# Fitting a helical minibinder to a helix-turn-helix domain-containing protein

This site posed a mixed chemical problem: a long helix whose greasy side chains needed covering, interspersed with charged and polar groups that needed either water or a partner. The target was a helix-turn-helix domain-containing protein from Bacteroidia, possibly a single domain of it, and the binder had 91 residues.

Target sequence: MENSGIAVITIPLQEWNDTKNMLKNINEKMSKLAGQEEKELLTPNEVCKMLKISRSTFQRHVIHGILEPVKVNQKKYSKIYVRRSEIENLMNEGKV

Starting binder: SMLELADEIRKKAESLEEGVEEGSEEGKLLRSIIKDLQEFAPRLQRFFEEGGVDSFEAFQELKQMLERILQKVDRLRRERRRKREEEEENQ

Predicted starting complex, target first:
Amino acid sequence: MENSGIAVITIPLQEWNDTKNMLKNINEKMSKLAGQEEKELLTPNEVCKMLKISRSTFQRHVIHGILEPVKVNQKKYSKIYVRRSEIENLMNEGKV
Amino acid sequence: SMLELADEIRKKAESLEEGVEEGSEEGKLLRSIIKDLQEFAPRLQRFFEEGGVDSFEAFQELKQMLERILQKVDRLRRERRRKREEEEENQ
């Protein structure tokens, strides 16, 4: 059985370190984004809890255009969401 | 390792994508970043396992992929910073 195993990689140390540092830099930047995430899109359940309404009232608000549904992906069974800013505006204005 | 870092970045991008409006600039950037990382990780793994015939050229291609990913991440950060600064005006 001829198993050559691992070939020796001849890349200058500086190039290797630069590439590793780039990955670390990308990961650090993504970590800051993830740790600073404010959930802009809310699920129907979250909206119901925030507005203290039933799920049927939520659906009525969507049908009547009081709440605008938003999709976040192209999946076949995509869920709808509502913008946090829209909910906050409704709460500030006393509309529910 | 570099593979672990790439996996961490992809997972974070996927988590952020779940909270972003479909069709938004942030959503497009996140999907593009995820796609690039999904291509990068197996190419990096093959690079180490196969020993890379023409190993310097193959490594340079991996580096170019990372540069593209970094550019997209920097664009994403600028978009999120602008939105956050707008929100912080009210505090």
């Amino acid at each position: 059985m001829e198993n050559s195993g691992i070939a020796v990689i001849t890349i200058p140390l500086q190039e290797w370190n630069d590439t590793k540092n780039m990955l670390k830099n990308i990961n650090e930047k993504m970590s800051k984004l993830a740790g600073q995430e404010e959930k802009e899109l809310l699920t129907p359940n979250e909206v119901c809890k925030m507005l203290k309404i039933s799920r049927s009232t939520f659906q009525r608000h969507v049908i009547h255009g009081i709440l605008e549904p938003v999709k976040v992906n192209q999946k076949k069974y995509s869920k709808i969401y509502v913008r946090r800013s829209e909910i906050e505006n409704l709460m500030n204005e006393g509309k529910v | 390792s570099m593979l672990e870092l790439a996996d961490e970045i992809r997972k974070k991008a996927e988590s952020l994508e779940e909270g972003v409006e479909e069709g938004s600039e942030e959503g497009k950037l996140l999907r593009s970043i995820i796609k690039d990382l999904q291509e990068f990780a197996p190419r990096l793994q093959r690079f180490f396992e196969e020993g890379g015939v023409d190993s310097f050229e193959a490594f340079q291609e991996l580096k170019q992929m990372l540069e593209r990913i970094l550019q997209k991440v920097d664009r994403l950060r600028r978009e999120r910073r602008r939105k956050r600064e707008e929100e912080e005006e009210n505090q």

All structures here were computed, and every binding outcome is a prediction drawn from a modeled interface, not a measurement. Each variant was compared with the parent sequence, meaning the best design up to that point. Substituted residues always belong to the binder.

## E22→Q

E22, in a binder loop, rested against target N73. Swapping the acid for an amide was predicted to leave binding about the same. Q22 found no lasting partner, which suggests the original contact mattered little. The parent sequence was kept.

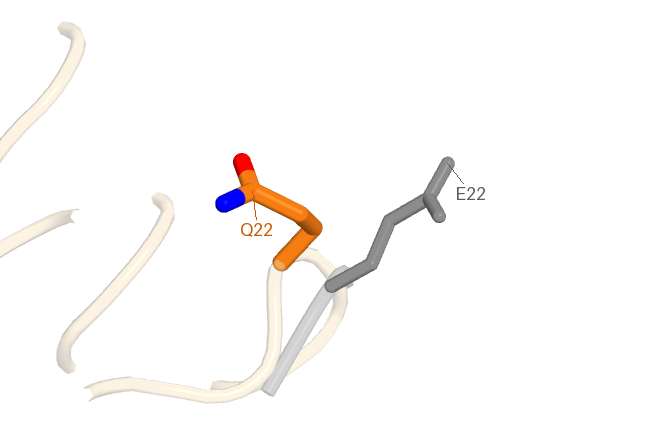
E22→Q, with the old side chain gray and the new one orange; target residues, blue in the close-ups, are too distant to appear here. Each close-up shows one of several predicted models, with close polar atoms joined by dashes; the description keeps to bonds found in a majority of the models.

## F59→M and L70→N

On helix 3, F59 lay against target I11, E15, W16 and T19, and L70 against I26 and K29. Predicted binding held steady, and the pair was not retained.

M59 reached only target E15 and T19, while N70 kept I26 and hydrogen-bonded to K29. The binder shifted and its F47 left target I11, but new polar links, including binder Q60 to target E15 and binder K63 to target D18, may have offset the lost packing.

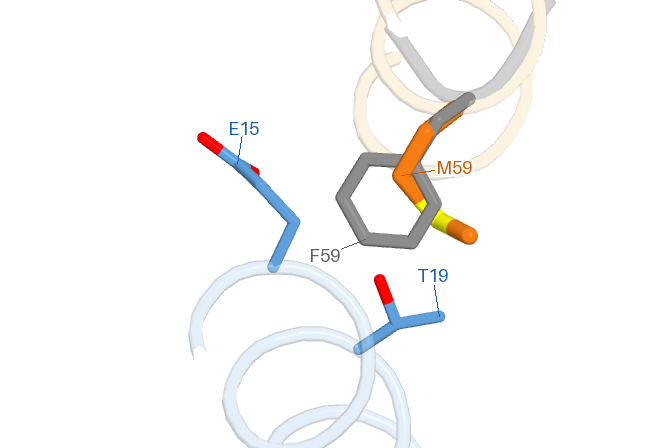
F59→M beside target E15 and T19, with the old binder overlaid on the new pose.

## F48→Q and K63→I

F48 on helix 2 touched target W16, and K63 on helix 3 formed a salt bridge with target E15. The substitutions made no appreciable difference to predicted binding and were dropped. Q48 only grazed W16, and I63 only brushed target T19, so neither original interaction appeared essential.

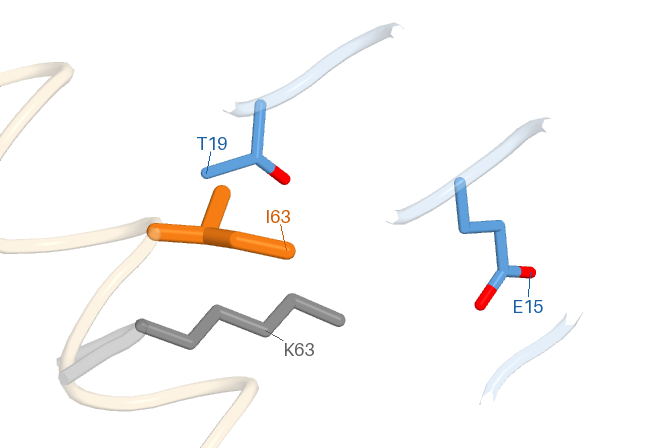
K63→I with target E15 and T19.

## D74→N

D74 on helix 3 paired its charge with target K29. With asparagine there, binding was predicted to be essentially unchanged, so the parent sequence stood. N74 still hydrogen-bonded to K29, plausibly a fair substitute if water was already screening the salt bridge.

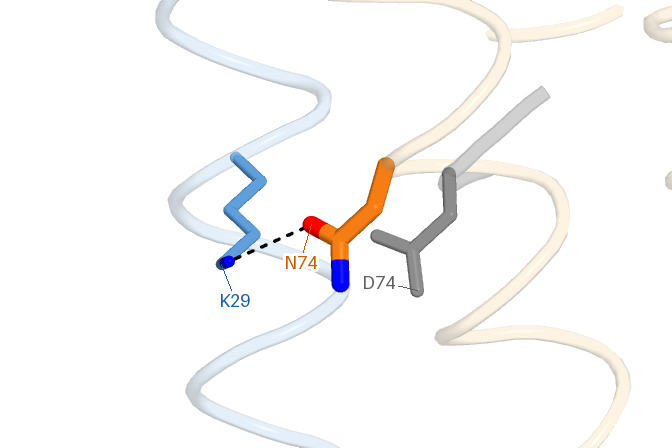
D74→N next to target K29.

## L66→H

L66 on helix 3 nestled against target M22 and L23. Histidine was predicted to diminish binding and was rejected.

H66 kept both neighbors and added target T19, while binder F47 and F59 lost target I11. A polar ring probably pays to shed water in this greasy spot, and its shape may have disturbed the surrounding fit.

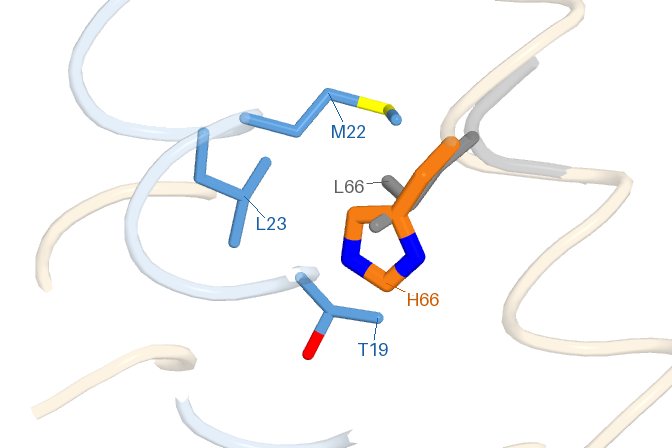
L66→H among target T19, M22 and L23.

## L5→V, L66→W and K83→N

L5 on helix 1 met target L23, K24 and N27. On helix 3, L66 met target M22 and L23, and K83 skimmed E40. Together the substitutions were predicted to diminish binding, and none was kept.

The binder could not be placed reliably, so its new contacts were unknown. Crowding by tryptophan is a reasonable suspicion, but the other substitutions could have contributed.

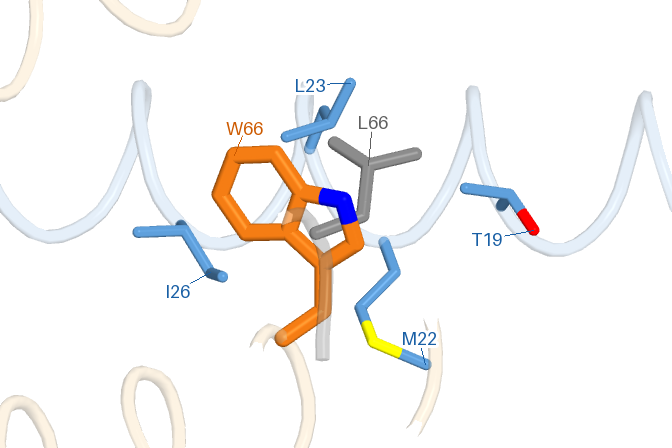
L66→W with target T19, M22, L23 and I26.

## I9→V and I69→L

I9 on helix 1 and I69 on helix 3 both touched target I26, with I9 also reaching N27. Predicted binding stayed level, leaving the parent sequence in place. V9 and L69 preserved those partners despite some contact changes elsewhere, suggesting that similar aliphatic shapes fit here.

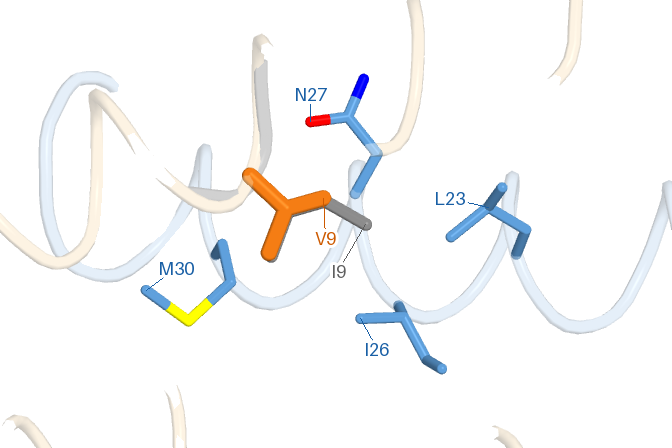
I9→V with target L23, I26, N27 and M30.

## I69→L, R77→K and R80→V

Along helix 3, I69 touched target I26, and both arginines leaned on L33. R77 also lay against the like-charged target K29. This combination was predicted to be neutral for binding and was set aside.

L69 kept I26, and K77 and V80 kept L33. Lysine left a positive charge near K29, so the local chemistry probably changed little.

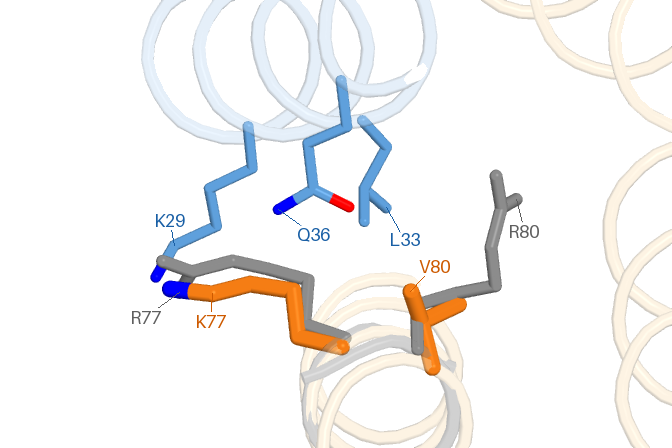
R77→K and R80→V with target K29, L33 and Q36.

## E67→H, R80→A and R84→S

Also on helix 3, E67 contacted target M22, R80 contacted L33, and R84 only just reached Q36 and E38. No real change in binding was predicted, and the parent sequence remained. H67 kept M22, A80 scarcely met L33, and S84 had no stable partner. Both long arginine side chains seemed dispensable.

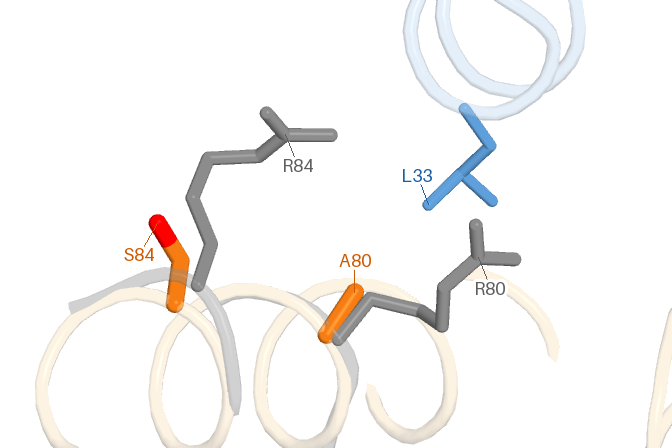
R80→A and R84→S with target L33.

## R80→K

R80, resting on target L33, was next changed alone. Lysine was predicted neither to boost nor to diminish binding, and was not adopted. In a shifted pose, K80 kept L33 and formed a salt bridge with target E37. The contacts do not explain why that brought no benefit.

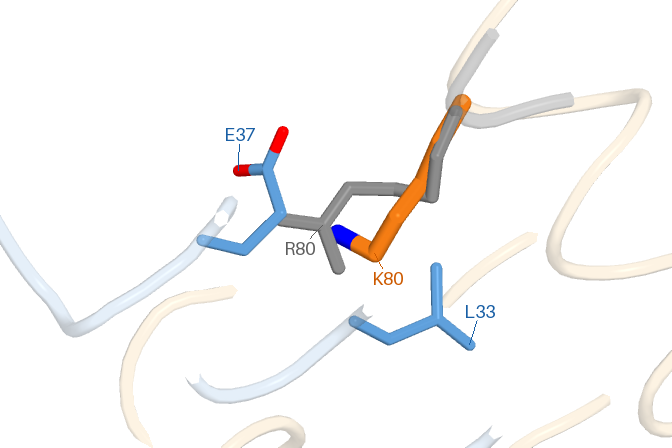
R80→K with target L33 and E37.

## E87→S

E87, near the end of helix 3, sat close to another acid, target E40. Removing the charge left predicted binding much as it was, and the parent sequence stayed. S87 made no persistent contact, and any repulsion it relieved was probably weak at this edge of the interface.

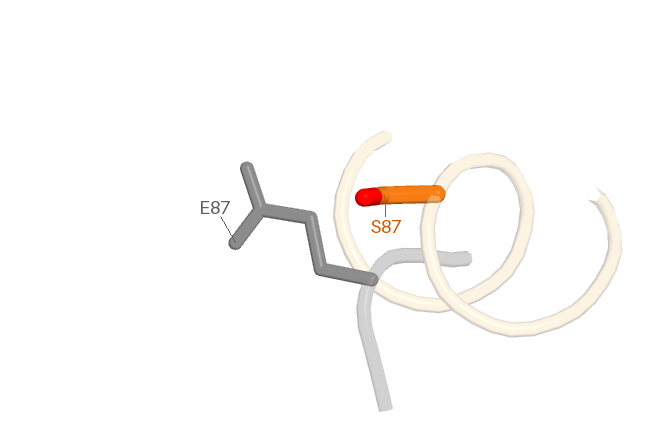
E87→S, with no target residue near enough to draw.

## I9→R, F47→T and R77→Q

I9 lay against target I26 and N27, F47 on helix 2 against I11, and R77 against K29 and L33. This variant was predicted to diminish binding severely and was discarded.

No trustworthy pose emerged. Forcing a charge into the hydrophobic seam at position 9 could be costly, as could losing the ring at 47, but the three effects were not separated.

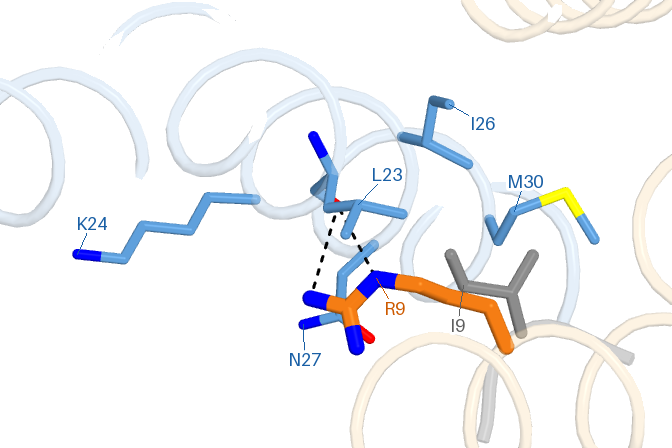
I9→R with target L23, K24, I26, N27 and M30.

## L5→E and F56→Y

L5 contacted target L23, K24 and N27, while F56 on helix 3 hardly reached P12. The pair was predicted to boost binding and became the parent sequence.

E5 retained leucine's neighbors and added a hydrogen bond to target N27. Y56 settled against target P12 and E15 and hydrogen-bonded to the latter, which lost its salt bridge to binder K63. Both new side chains combine a carbon surface with a polar tip, which likely suits these mixed patches, though neither was tested alone.

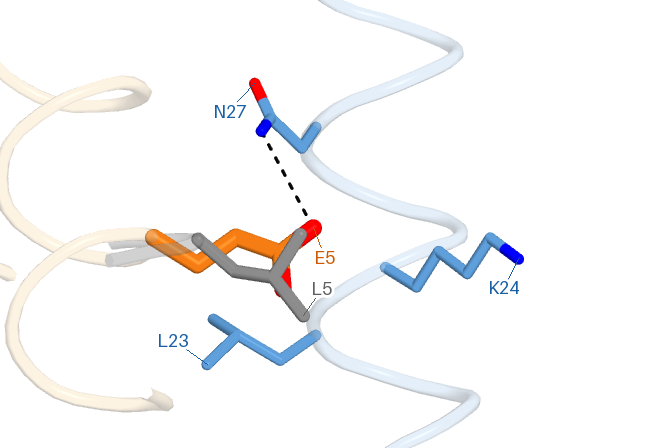
L5→E with target L23, K24 and N27.

## S15→F

S15 on helix 1 had no consistent contact with the target. Phenylalanine was predicted to boost binding, and it was carried forward.

The ring reached target A34, E37 and E38 on the helix, L41 in a loop and V72 on a strand. It probably covered nonpolar surface, including the glutamates' carbon stems, that serine was too short to reach.

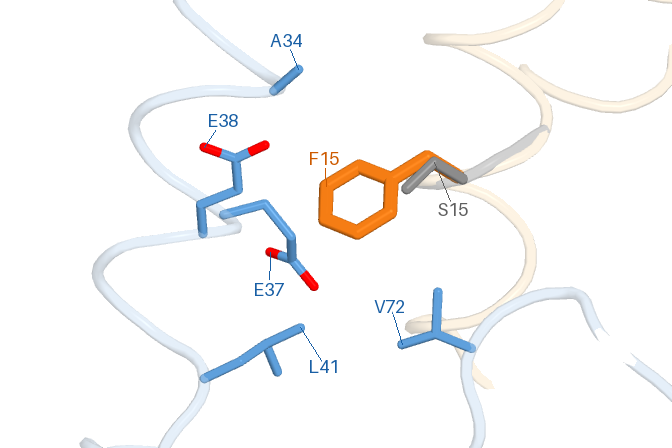
S15→F with target A34, E37, E38, L41 and V72.

## E18→Q, G19→L and R80→H

On helix 1, E18 lightly brushed the target strand from V70 to N73, and G19 made a backbone hydrogen bond with target R83. In this parent sequence, binder R80 formed a salt bridge with target E37. A boost in binding was predicted, and all three substitutions were kept.

Q18 lay against target V72 and N73 and hydrogen-bonded to the N73 backbone. L19 kept the R83 bond while adding contact with target E37 and L41. H80 touched target L33 and hydrogen-bonded to E37. Better packing around binder F15 is a plausible explanation, although no single substitution can be credited.

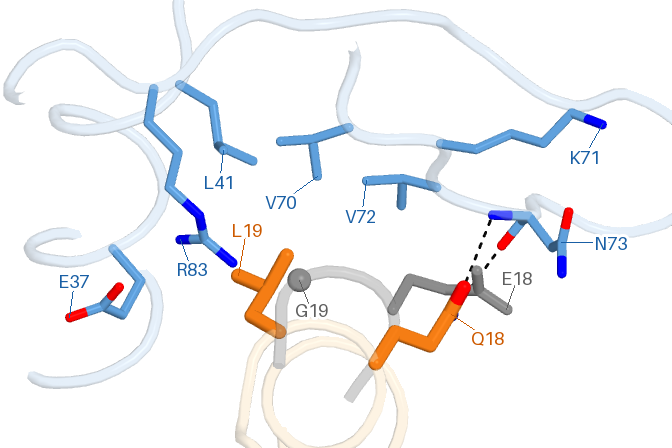
G19→L and E18→Q with target E37, L41, V70 to N73, and R83.

## L19→F

L19 touched target E37 and L41 and held the backbone bond to R83. Enlarging it was predicted to diminish binding, so leucine stayed.

F19 met target L41, V72 and Y81 but gave up E37 and R83. Binder F15 lost L41 and V72, and binder Q18 lost its bond to N73. The new ring apparently competed with its neighbors for surface they already covered.

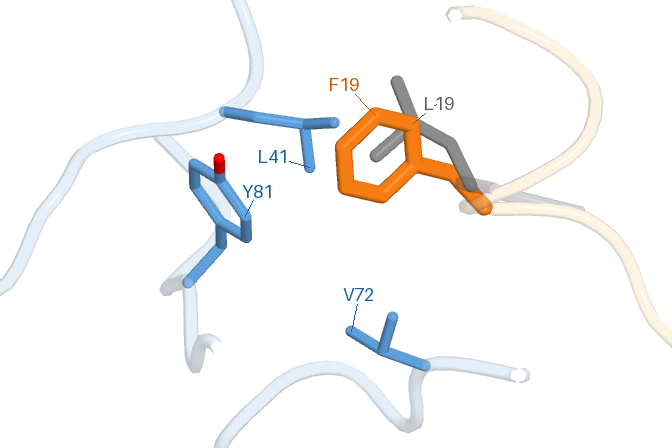
L19→F with target L41, V72 and Y81.

## Q18→N and F59→V

Q18 engaged target V72 and N73, and F59 covered target I11, E15, W16 and T19. Shortening both was predicted to diminish binding, and the parent sequence was retained.

N18 merely grazed the strand, and V59 kept only E15 and W16. Binder F47 also lost target I11, and binder Y56 its bond to E15. Lost reach is the likely cause, although the blame cannot be divided: methionine at 59 had also shed contacts in an earlier, neutral variant.

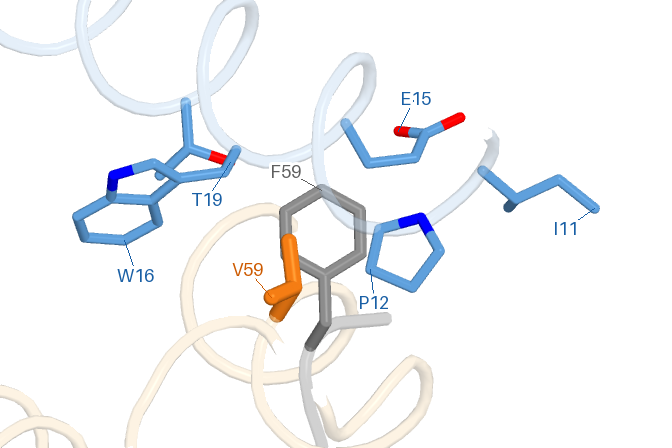
F59→V with target I11, P12, E15, W16 and T19.

## The resulting design

The best design carried L5→E, S15→F, E18→Q, G19→L, F56→Y and R80→H. It was predicted to bind far better than the starting binder, with a confidently modeled interface.

Final binder: SMLEEADEIRKKAEFLEQLVEEGSEEGKLLRSIIKDLQEFAPRLQRFFEEGGVDSYEAFQELKQMLERILQKVDRLRREHRRKREEEEENQ

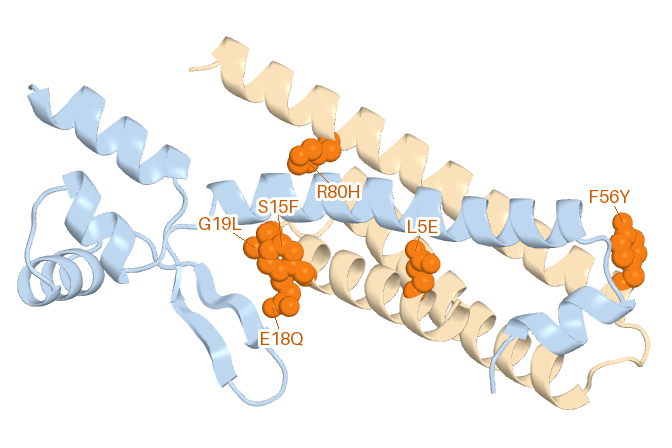
The whole final complex, with the target pale blue, the binder pale orange and side chains that differ from the start as orange spheres.

## What this target wants from a binder

The predictions favor a hydrophobic seam along the target helix. Aliphatic binder residues at 9, 66, 69, 70, 73 and 76 covered target M22, L23, I26, M30 and L33, while aromatics at 47, 48 and 59 gathered around target I11 and W16. Positions 48 and 70 tolerated amides in combined variants.

Beside that seam, they favor side chains that can hydrogen-bond: binder E5, E8 and K12 toward target N27, and binder Y56 toward target E15. They also favor extending the interface to target L41, V72 and N73, with phenylalanine at 15, the only gain isolated to one substitution, joined by glutamine at 18 and leucine at 19.

The predictions argue against histidine at 66 and a second ring at 19. With less certainty, since these came in combinations, they disfavor tryptophan at 66, arginine at 9, and shortening 18 and 59 together. Adjusting charged residues at binder positions 22, 74, 80 or 87 alone offered little predicted benefit.